Interviewer: A phenylalanine sits among the helices of this site on an ArnR1-like winged helix-turn-helix domain-containing protein from Nitrososphaera.

The target sequence is: MREMIKNRSRQQIISSILEEAEGKGGAKKTAIMYGAYLSVSQLNGYLDLLKENGMLEYTTETRCYHTTEKGANFRKVYDEVAQVLRPKEGRFR

The starting binder, a nanobody numbered sequentially along its chain, is: QVQLVESGGGLVQAGGSLRLSCAASGSNVSDLAIGWYRQAPGKQRELVAAILTPLFIMYADSVKGRFTLSRDNAKNTVYLQMNSLKPEDTAVYYCNVLLSGGYWGQGTQVTVSS

Predicted structure:
């Protein structure tokens, strides 16, 4: 059983945002906010960071964010690396 | 397409230091998620250090505190500074794009004598 994480790392938060926006059709800002458990202030900062780094893009017509191929690759890489290099106290189910 | 070339290996006594270089071409190193791996004879290649983005550098427990990753964007190169070397660190060291599934270079031999 996984313990509720009170304070997530920045990398964990980024991975959650990219996951929310990776689905077919992308995700609206509010869906990302609730799906990634972020305040509006936190979310705006991460969206700017991820767009600046080419990991997320915004489609004006649909008003949705979409995880780019670069963003999807980062998420996959992070998941694999975190399993190998994760601190010992973490449990994985 | 990106090419990565390892260098800086050698023979060193236990307790010594080496700095390995991973020189990139065909892409900016700042855009790459790069890992250093090592493979001792008869063992599987293992990831020992990774730089995923400017935001994130991780190390295996076996090297944490002794190895340091850094990046020099001007030289398009990632460095692995290895201090307090132990005979157990003896291996061929490779750098690669993380999870590339692709080709490995020749690597650079690190040999730590007692």
């Amino acid at each position: 059983m996984r313990e509720m994480i009170k304070n997530r790392s920045r990398q964990q938060i980024i991975s959650s945002i990219l996951e929310e926006a990776e689905g077919k059709g992308g995700a609206k800002k509010t869906a990302i906010m609730y799906g990634a458990y972020l305040s509006v202030s936190q979310l705006n900062g991460y969206l700017d960071l991820l767009k600046e780094n080419g990991m997320l893009e915004y489609t004006t017509e649909t008003r949705c964010y979409h995880t780019t191929e670069k963003g999807a690759n980062f998420r996959k890489v992070y998941d694999e690396v975190a399993q190998v290099l994760r601190p010992k106290e973490g449990r994985f189910r | 397409q990106v090419q990565l070339v390892e260098s800086g290996g050698g023979l060193v006594q236990a307790g010594g230091s080496l700095r390995l270089s991973c020189a990139a071409s065909g892409s900016n190193v700042s855009d790459l998620a790069i890992g250093w791996y090592r493979q001792a004879p008869g063992k599987q290649r293992e990831l020992v250090a990774a730089i995923l983005t400017p935001l994130f550098i991780m190390y295996a427990d076996s090297v944490k505190g002794r190895f340091t990753l850094s990046r020099d964007n001007a030289k398009n190169t990632v460095y692995l500074q290895m201090n307090s070397l132990k005979p157990e660190d003896t291996a061929v060291y490779y750098c690669n794009v993380l999870l590339s599934g692709g080709y490995w270079g020749q690597g650079t031999q690190v040999t730590v004598s007692s």

Designer: Every structure and outcome here is a prediction, with no binding measurement behind it. Each variant is built on and compared with the reference, the best design so far.

Interviewer: The starting binder has no reliably modelled position, so its contacts are unknown. What would you expect from Ala50Arg in its CDR2 loop?

Designer: Expect weaker binding, likely. The variant can't be placed either, so contacts offer no explanation.

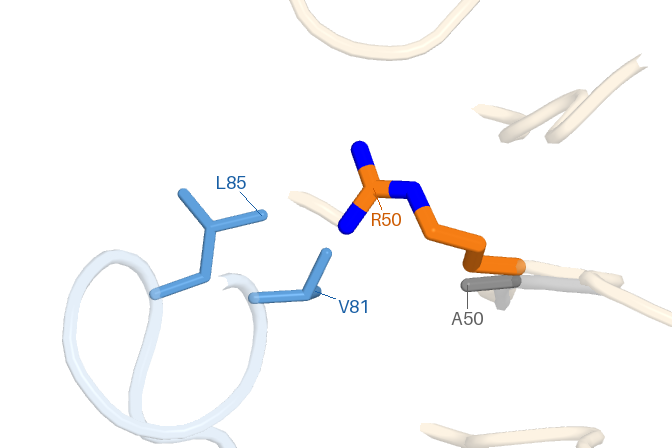
Ala50Arg is overlaid near target Val81 and Leu85, with the old side chain gray, the new orange and target residues blue. Throughout, dashed lines are the polar contacts of just the one model drawn; the text goes by what most predictions agree on, which may be fewer bonds.

Interviewer: Tell me whether Phe56Leu, in the same unplaced loop, affects binding.

Designer: It doesn't appear to in the prediction. Placement stays uncertain, and the start remains the reference.

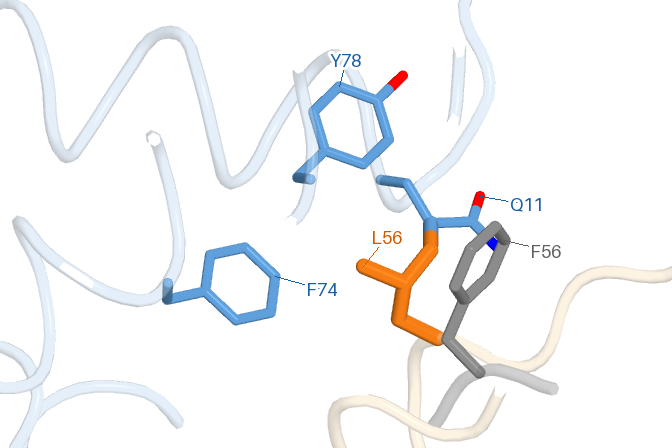
Phe56Leu is shown with target Gln11, Phe74 and Tyr78.

Interviewer: Binder Pro54 also has no known partners. Is Pro54Leu predicted to be the better binder?

Designer: Yes, predicted better, and the swap is kept. The binder now has a credible position, with Leu54 against target Asn53 and Met55. Leucine may supply nonpolar reach or free the backbone from proline's constraint.

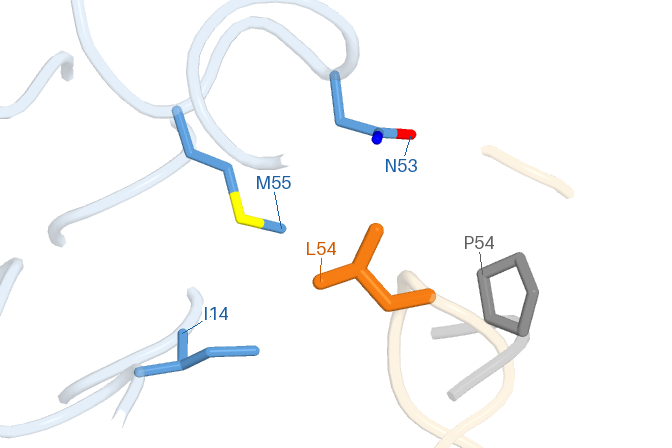
Pro54Leu is shown with target Ile14, Asn53 and Met55.

Interviewer: Binder Phe56 meets target Arg10, Gln11, Ile14 and Phe74, while Leu98 in CDR3 meets target Val77 and Val81. Does Phe56Asn/Leu98Gln leave affinity intact?

Designer: No, predicted affinity drops, and placement becomes unreliable. Polar amides probably suit these patches poorly, though either swap could be responsible.

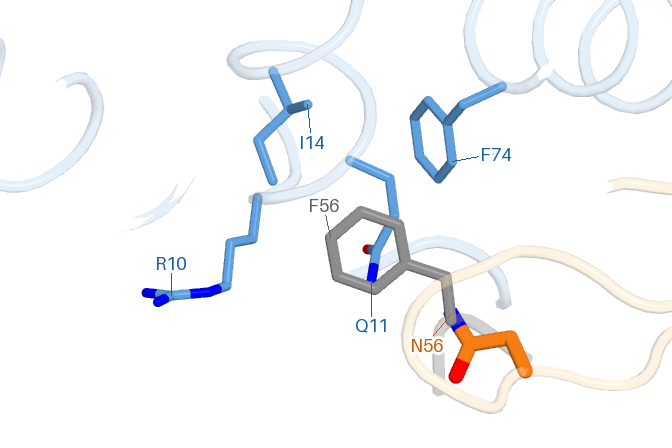
Phe56Asn is shown with target Arg10, Gln11, Ile14 and Phe74.

Interviewer: Binder Thr53 only grazes target Met55 and Phe74. What would you expect from Thr53Leu?

Designer: Expect stronger binding, probably, so it carries forward. Leu53 rests against target Lys70 and Phe74, plausibly covering surface that threonine can't reach, although binder Leu47 loses target Val81.

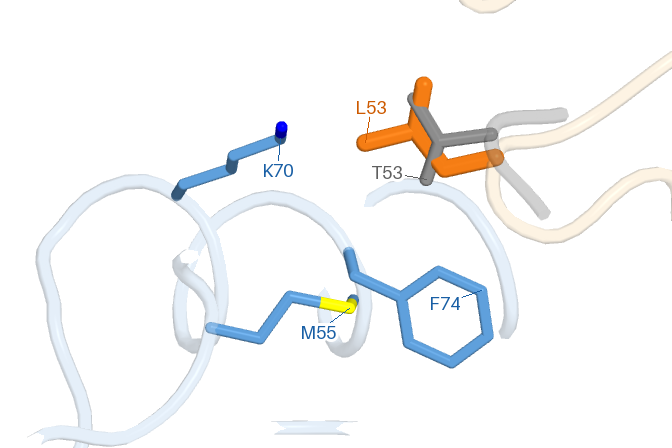
Thr53Leu is shown with target Met55, Lys70 and Phe74.

Interviewer: Binder Ala50 brushes target Val81, and Leu99 in CDR3 lies against target Lys76, Val77 and Glu80. Tell me whether Ala50Gly/Leu99Phe affects binding.

Designer: It seems to: modelled binding weakens. Gly50 skims target Leu85, and Phe99 shifts to target Glu80, Val81 and Val84. A looser backbone or an awkward ring could explain it.

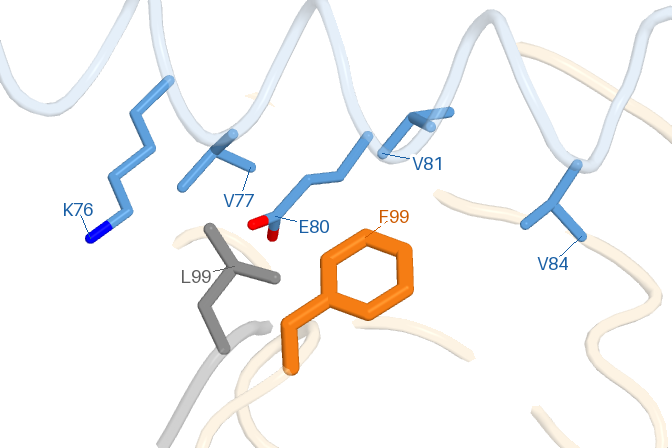
Leu99Phe is shown with target Lys76, Val77, Glu80, Val81 and Val84.

Interviewer: Binder Leu54 now touches target Leu49, Asn53 and Met55. Is Leu54Ser predicted to bind better?

Designer: No, predicted worse. Serine hydrogen-bonds to target Asn53, and binder Leu47 and Leu55 gain contacts, but these apparently can't replace leucine's nonpolar packing.

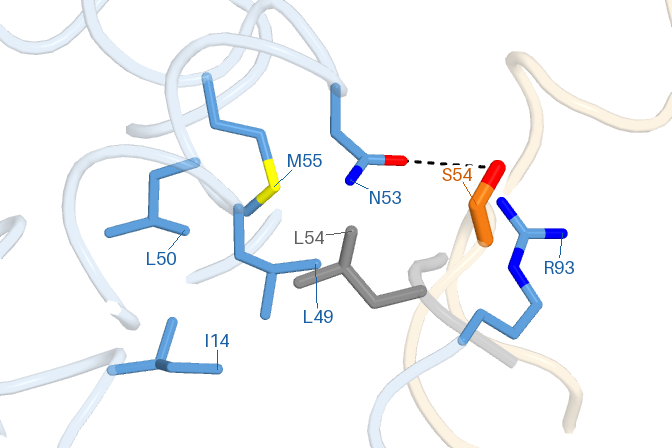
Leu54Ser is shown with target Leu49, Asn53 and Met55.

Interviewer: Binder Phe56 still meets target Arg10, Gln11, Ile14 and Phe74, and Leu99 meets target Lys76, Val77 and Glu80. Does Phe56Leu/Leu99Gly leave affinity intact?

Designer: No, predicted affinity actually increases, and both swaps stay. Leu56 gives up target Ile14, while Gly99 hardly reaches target Val77 and Glu80. Binder Leu47 regains target Val81, and binder Leu52 loses target Val77. The binder may settle differently, but the contacts don't clearly explain the gain, and neither swap is isolated on this reference.

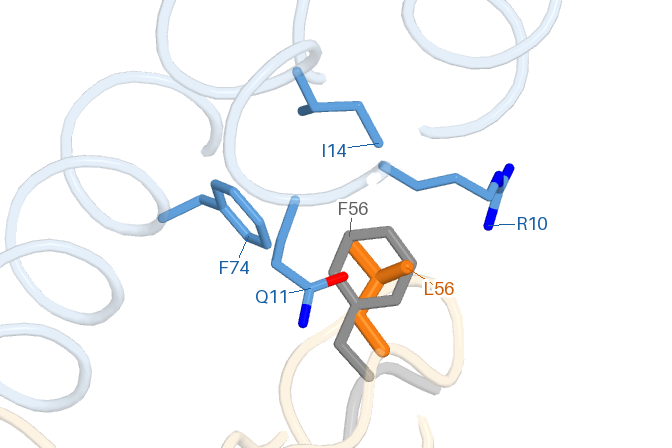
Phe56Leu is shown with target Arg10, Gln11, Ile14 and Phe74.

Interviewer: Binder Leu56 retains target Arg10, Gln11 and Phe74. What would you expect from Leu56Ser?

Designer: Expect weaker binding, likely. Serine finds no lasting partner, and binder Leu52 loses target Phe74. The small, polar side chain probably can't span the gap.

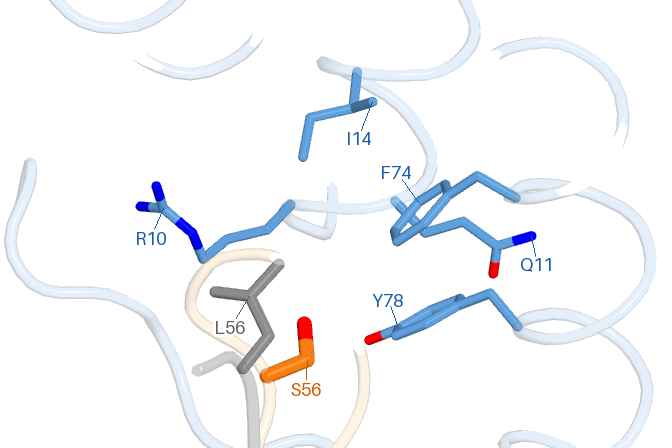
Leu56Ser is shown with target Arg10, Gln11 and Phe74.

Interviewer: Tell me whether Leu54Glu, replacing the leucine against target Leu49, Asn53 and Met55, affects binding.

Designer: It seems to: predicted binding weakens sharply, and no dependable arrangement remains. Burying a charge on this largely nonpolar patch is probably costly, since glutamate must shed its surrounding water.

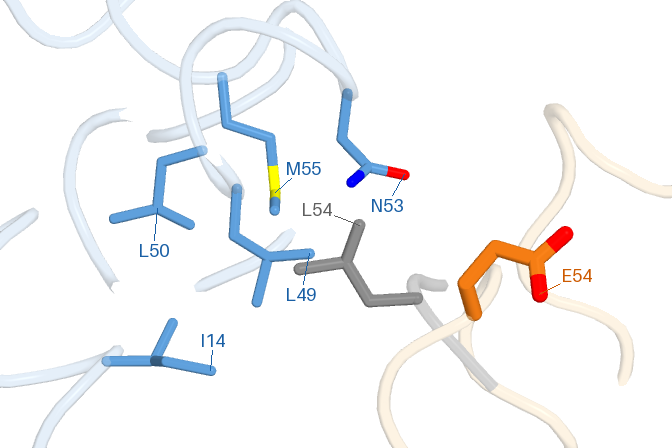
Leu54Glu is shown with target Leu49, Asn53 and Met55.

Interviewer: Binder Leu52 sits against target Phe74 and Tyr78, and Tyr59 just reaches target Leu85. Is Leu52Asn/Tyr59Phe predicted to be the better binder?

Designer: No, predicted far worse. Asn52 keeps only target Phe74. Phe59 touches target Lys88, and binder Phe59 and Ile57 form backbone hydrogen bonds with target Arg86 and Lys88, respectively. Meanwhile, binder Leu47, Ala50 and Leu56 each lose a partner. This suggests a shift into a poorer fit despite the new bonds, with neither swap separately to blame on this evidence.

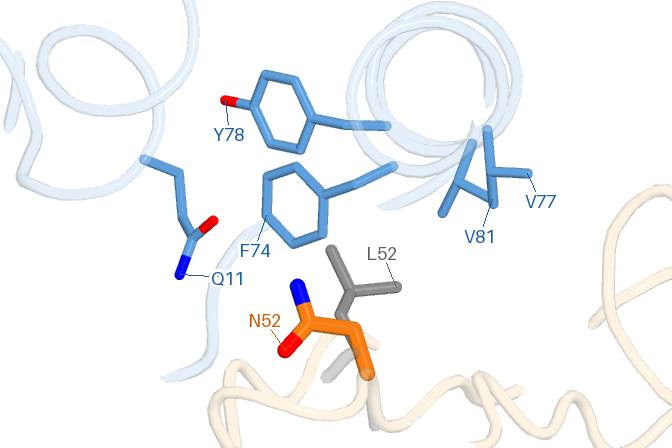
Leu52Asn is shown with target Gln11, Phe74 and Tyr78.

Interviewer: Binder Leu55 has no persistent contact with the target. Does Leu55Gly leave affinity intact?

Designer: No, computed affinity actually rises, making this the reference. Gly55 has no steady partner either, while binder Leu53 loses target Met55 and binder Leu56 loses target Arg10. Contacts don't explain the gain; glycine may let the loop turn more easily.

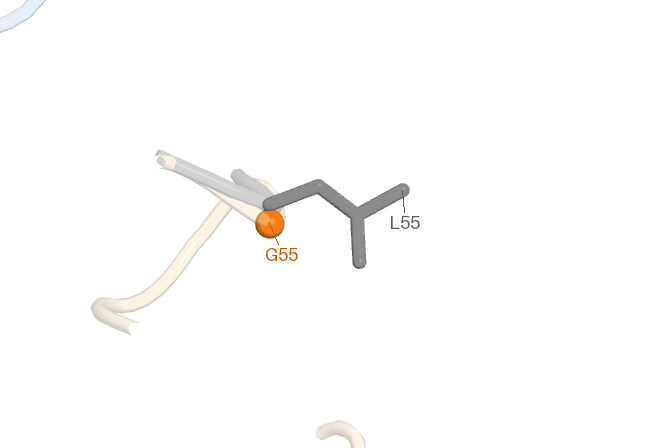
Leu55Gly is shown with no target residue close enough to draw.

Interviewer: What would you expect from Leu54Ser on this reference, where the leucine still meets target Leu49, Asn53 and Met55?

Designer: Expect much weaker binding, likely. This time the binder can't be placed with confidence. Earlier, binder Leu55 moved onto target Leu49 and Met55, perhaps cushioning the loss in a way Gly55 cannot.

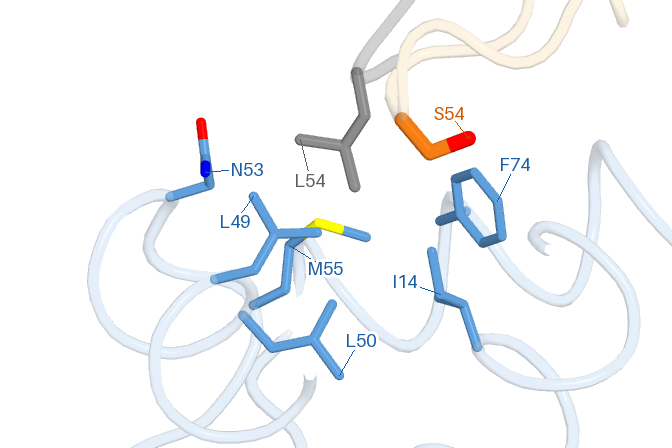
Leu54Ser is overlaid on the reference near target Leu49, Asn53 and Met55.

Interviewer: Binder Leu53 leans on target Lys70 and Phe74. Tell me whether Leu53Phe affects binding.

Designer: It seems to: modelled binding weakens greatly. The ring keeps target Phe74 but trades Lys70 for Val77, and binder Leu52 loses target Phe74. Rigid bulk here may disrupt the neighboring packing.

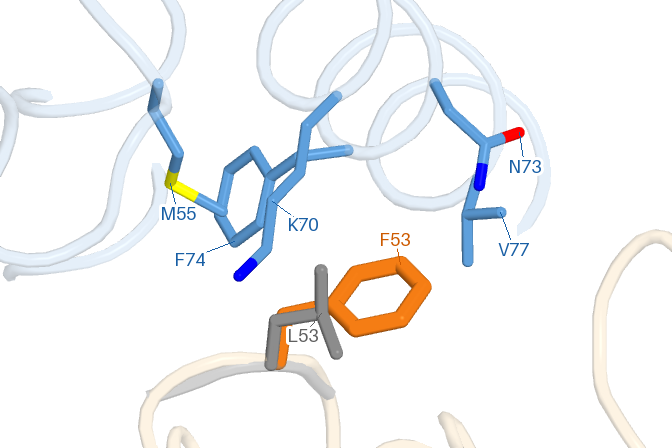
Leu53Phe is shown with target Lys70, Phe74 and Val77.

Interviewer: Binder Leu56 now touches target Gln11 and Phe74. Is Leu56Tyr predicted to bind better?

Designer: Yes, predicted better, and it is kept. Tyrosine holds those partners and adds target Arg10 and Ile14, while binder Leu52 gains target Gln11. Its ring probably fills this patch more fully. Phenylalanine reaches the same residues yet shows no edge over leucine in the starting binder, so the benefit may depend on the surrounding loop or the hydroxyl.

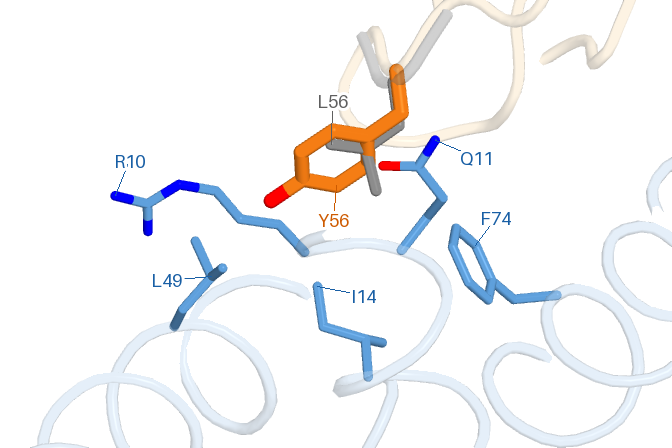
Leu56Tyr is shown with target Arg10, Gln11, Ile14 and Phe74.

Interviewer: Binder Leu53 contacts target Met55, Lys70 and Phe74, and Leu98 contacts target Val77 and Val81. Does Leu53Asp/Leu98Met leave affinity intact?

Designer: No, predicted affinity drops steeply. Met98 keeps both valines, Asp53 loses target Lys70, and packing shifts elsewhere. A charge against target Met55 and Phe74 is a plausible cost, but the swaps' effects can't be separated.

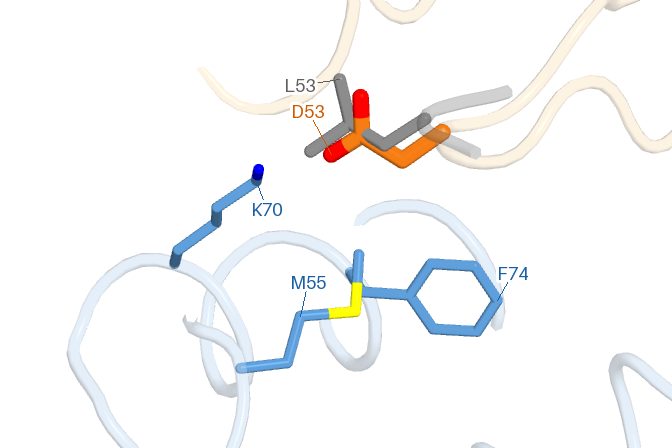
Leu53Asp is shown with target Met55, Lys70 and Phe74.

Interviewer: Which design comes out best overall?

Designer: The one carrying Thr53Leu/Pro54Leu/Leu55Gly/Phe56Tyr/Leu99Gly. It is predicted to bind far better than the start, with a confidently modelled interface.

Its sequence is: QVQLVESGGGLVQAGGSLRLSCAASGSNVSDLAIGWYRQAPGKQRELVAAILLLGYIMYADSVKGRFTLSRDNAKNTVYLQMNSLKPEDTAVYYCNVLGSGGYWGQGTQVTVSS

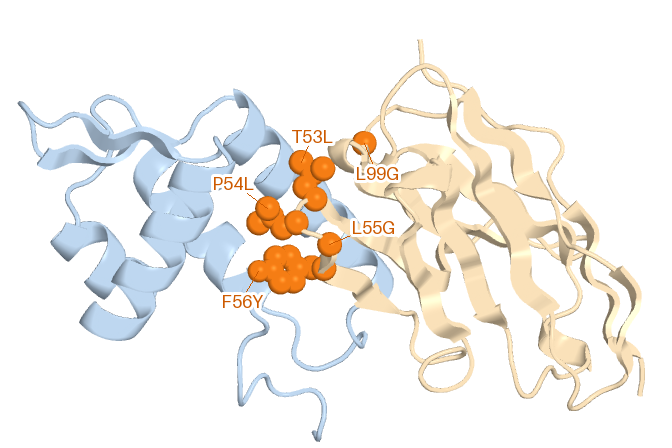
The final complex shows the target in pale blue, the binder in pale orange and side chains differing from the start as orange spheres.

Interviewer: What does this target want from a binder?

Designer: The predictions favor a largely nonpolar CDR2 gathered around target Phe74, which binder Leu52, Leu53 and Tyr56 all touch. They favor leucine at binder position 53, leucine at 54 against target Asn53 and Met55, and a large side chain at 56, with tyrosine preferred to leucine in the final loop. Binder Leu47 in the framework, Ala50, Met58 and Leu98 extend the interface around target Val81.

They also favor glycine at binder position 55, which makes no steady contact, and accept it at 99, though that evidence comes from a paired swap. They argue against serine at 54 or 56, glutamate at 54, phenylalanine at 53 and, in the starting binder, arginine at 50. Polar replacements at 52, 53 and 98 look unfavorable too, but appear only in pairs. In these models, new hydrogen bonds don't make up for losing well-fitted nonpolar packing.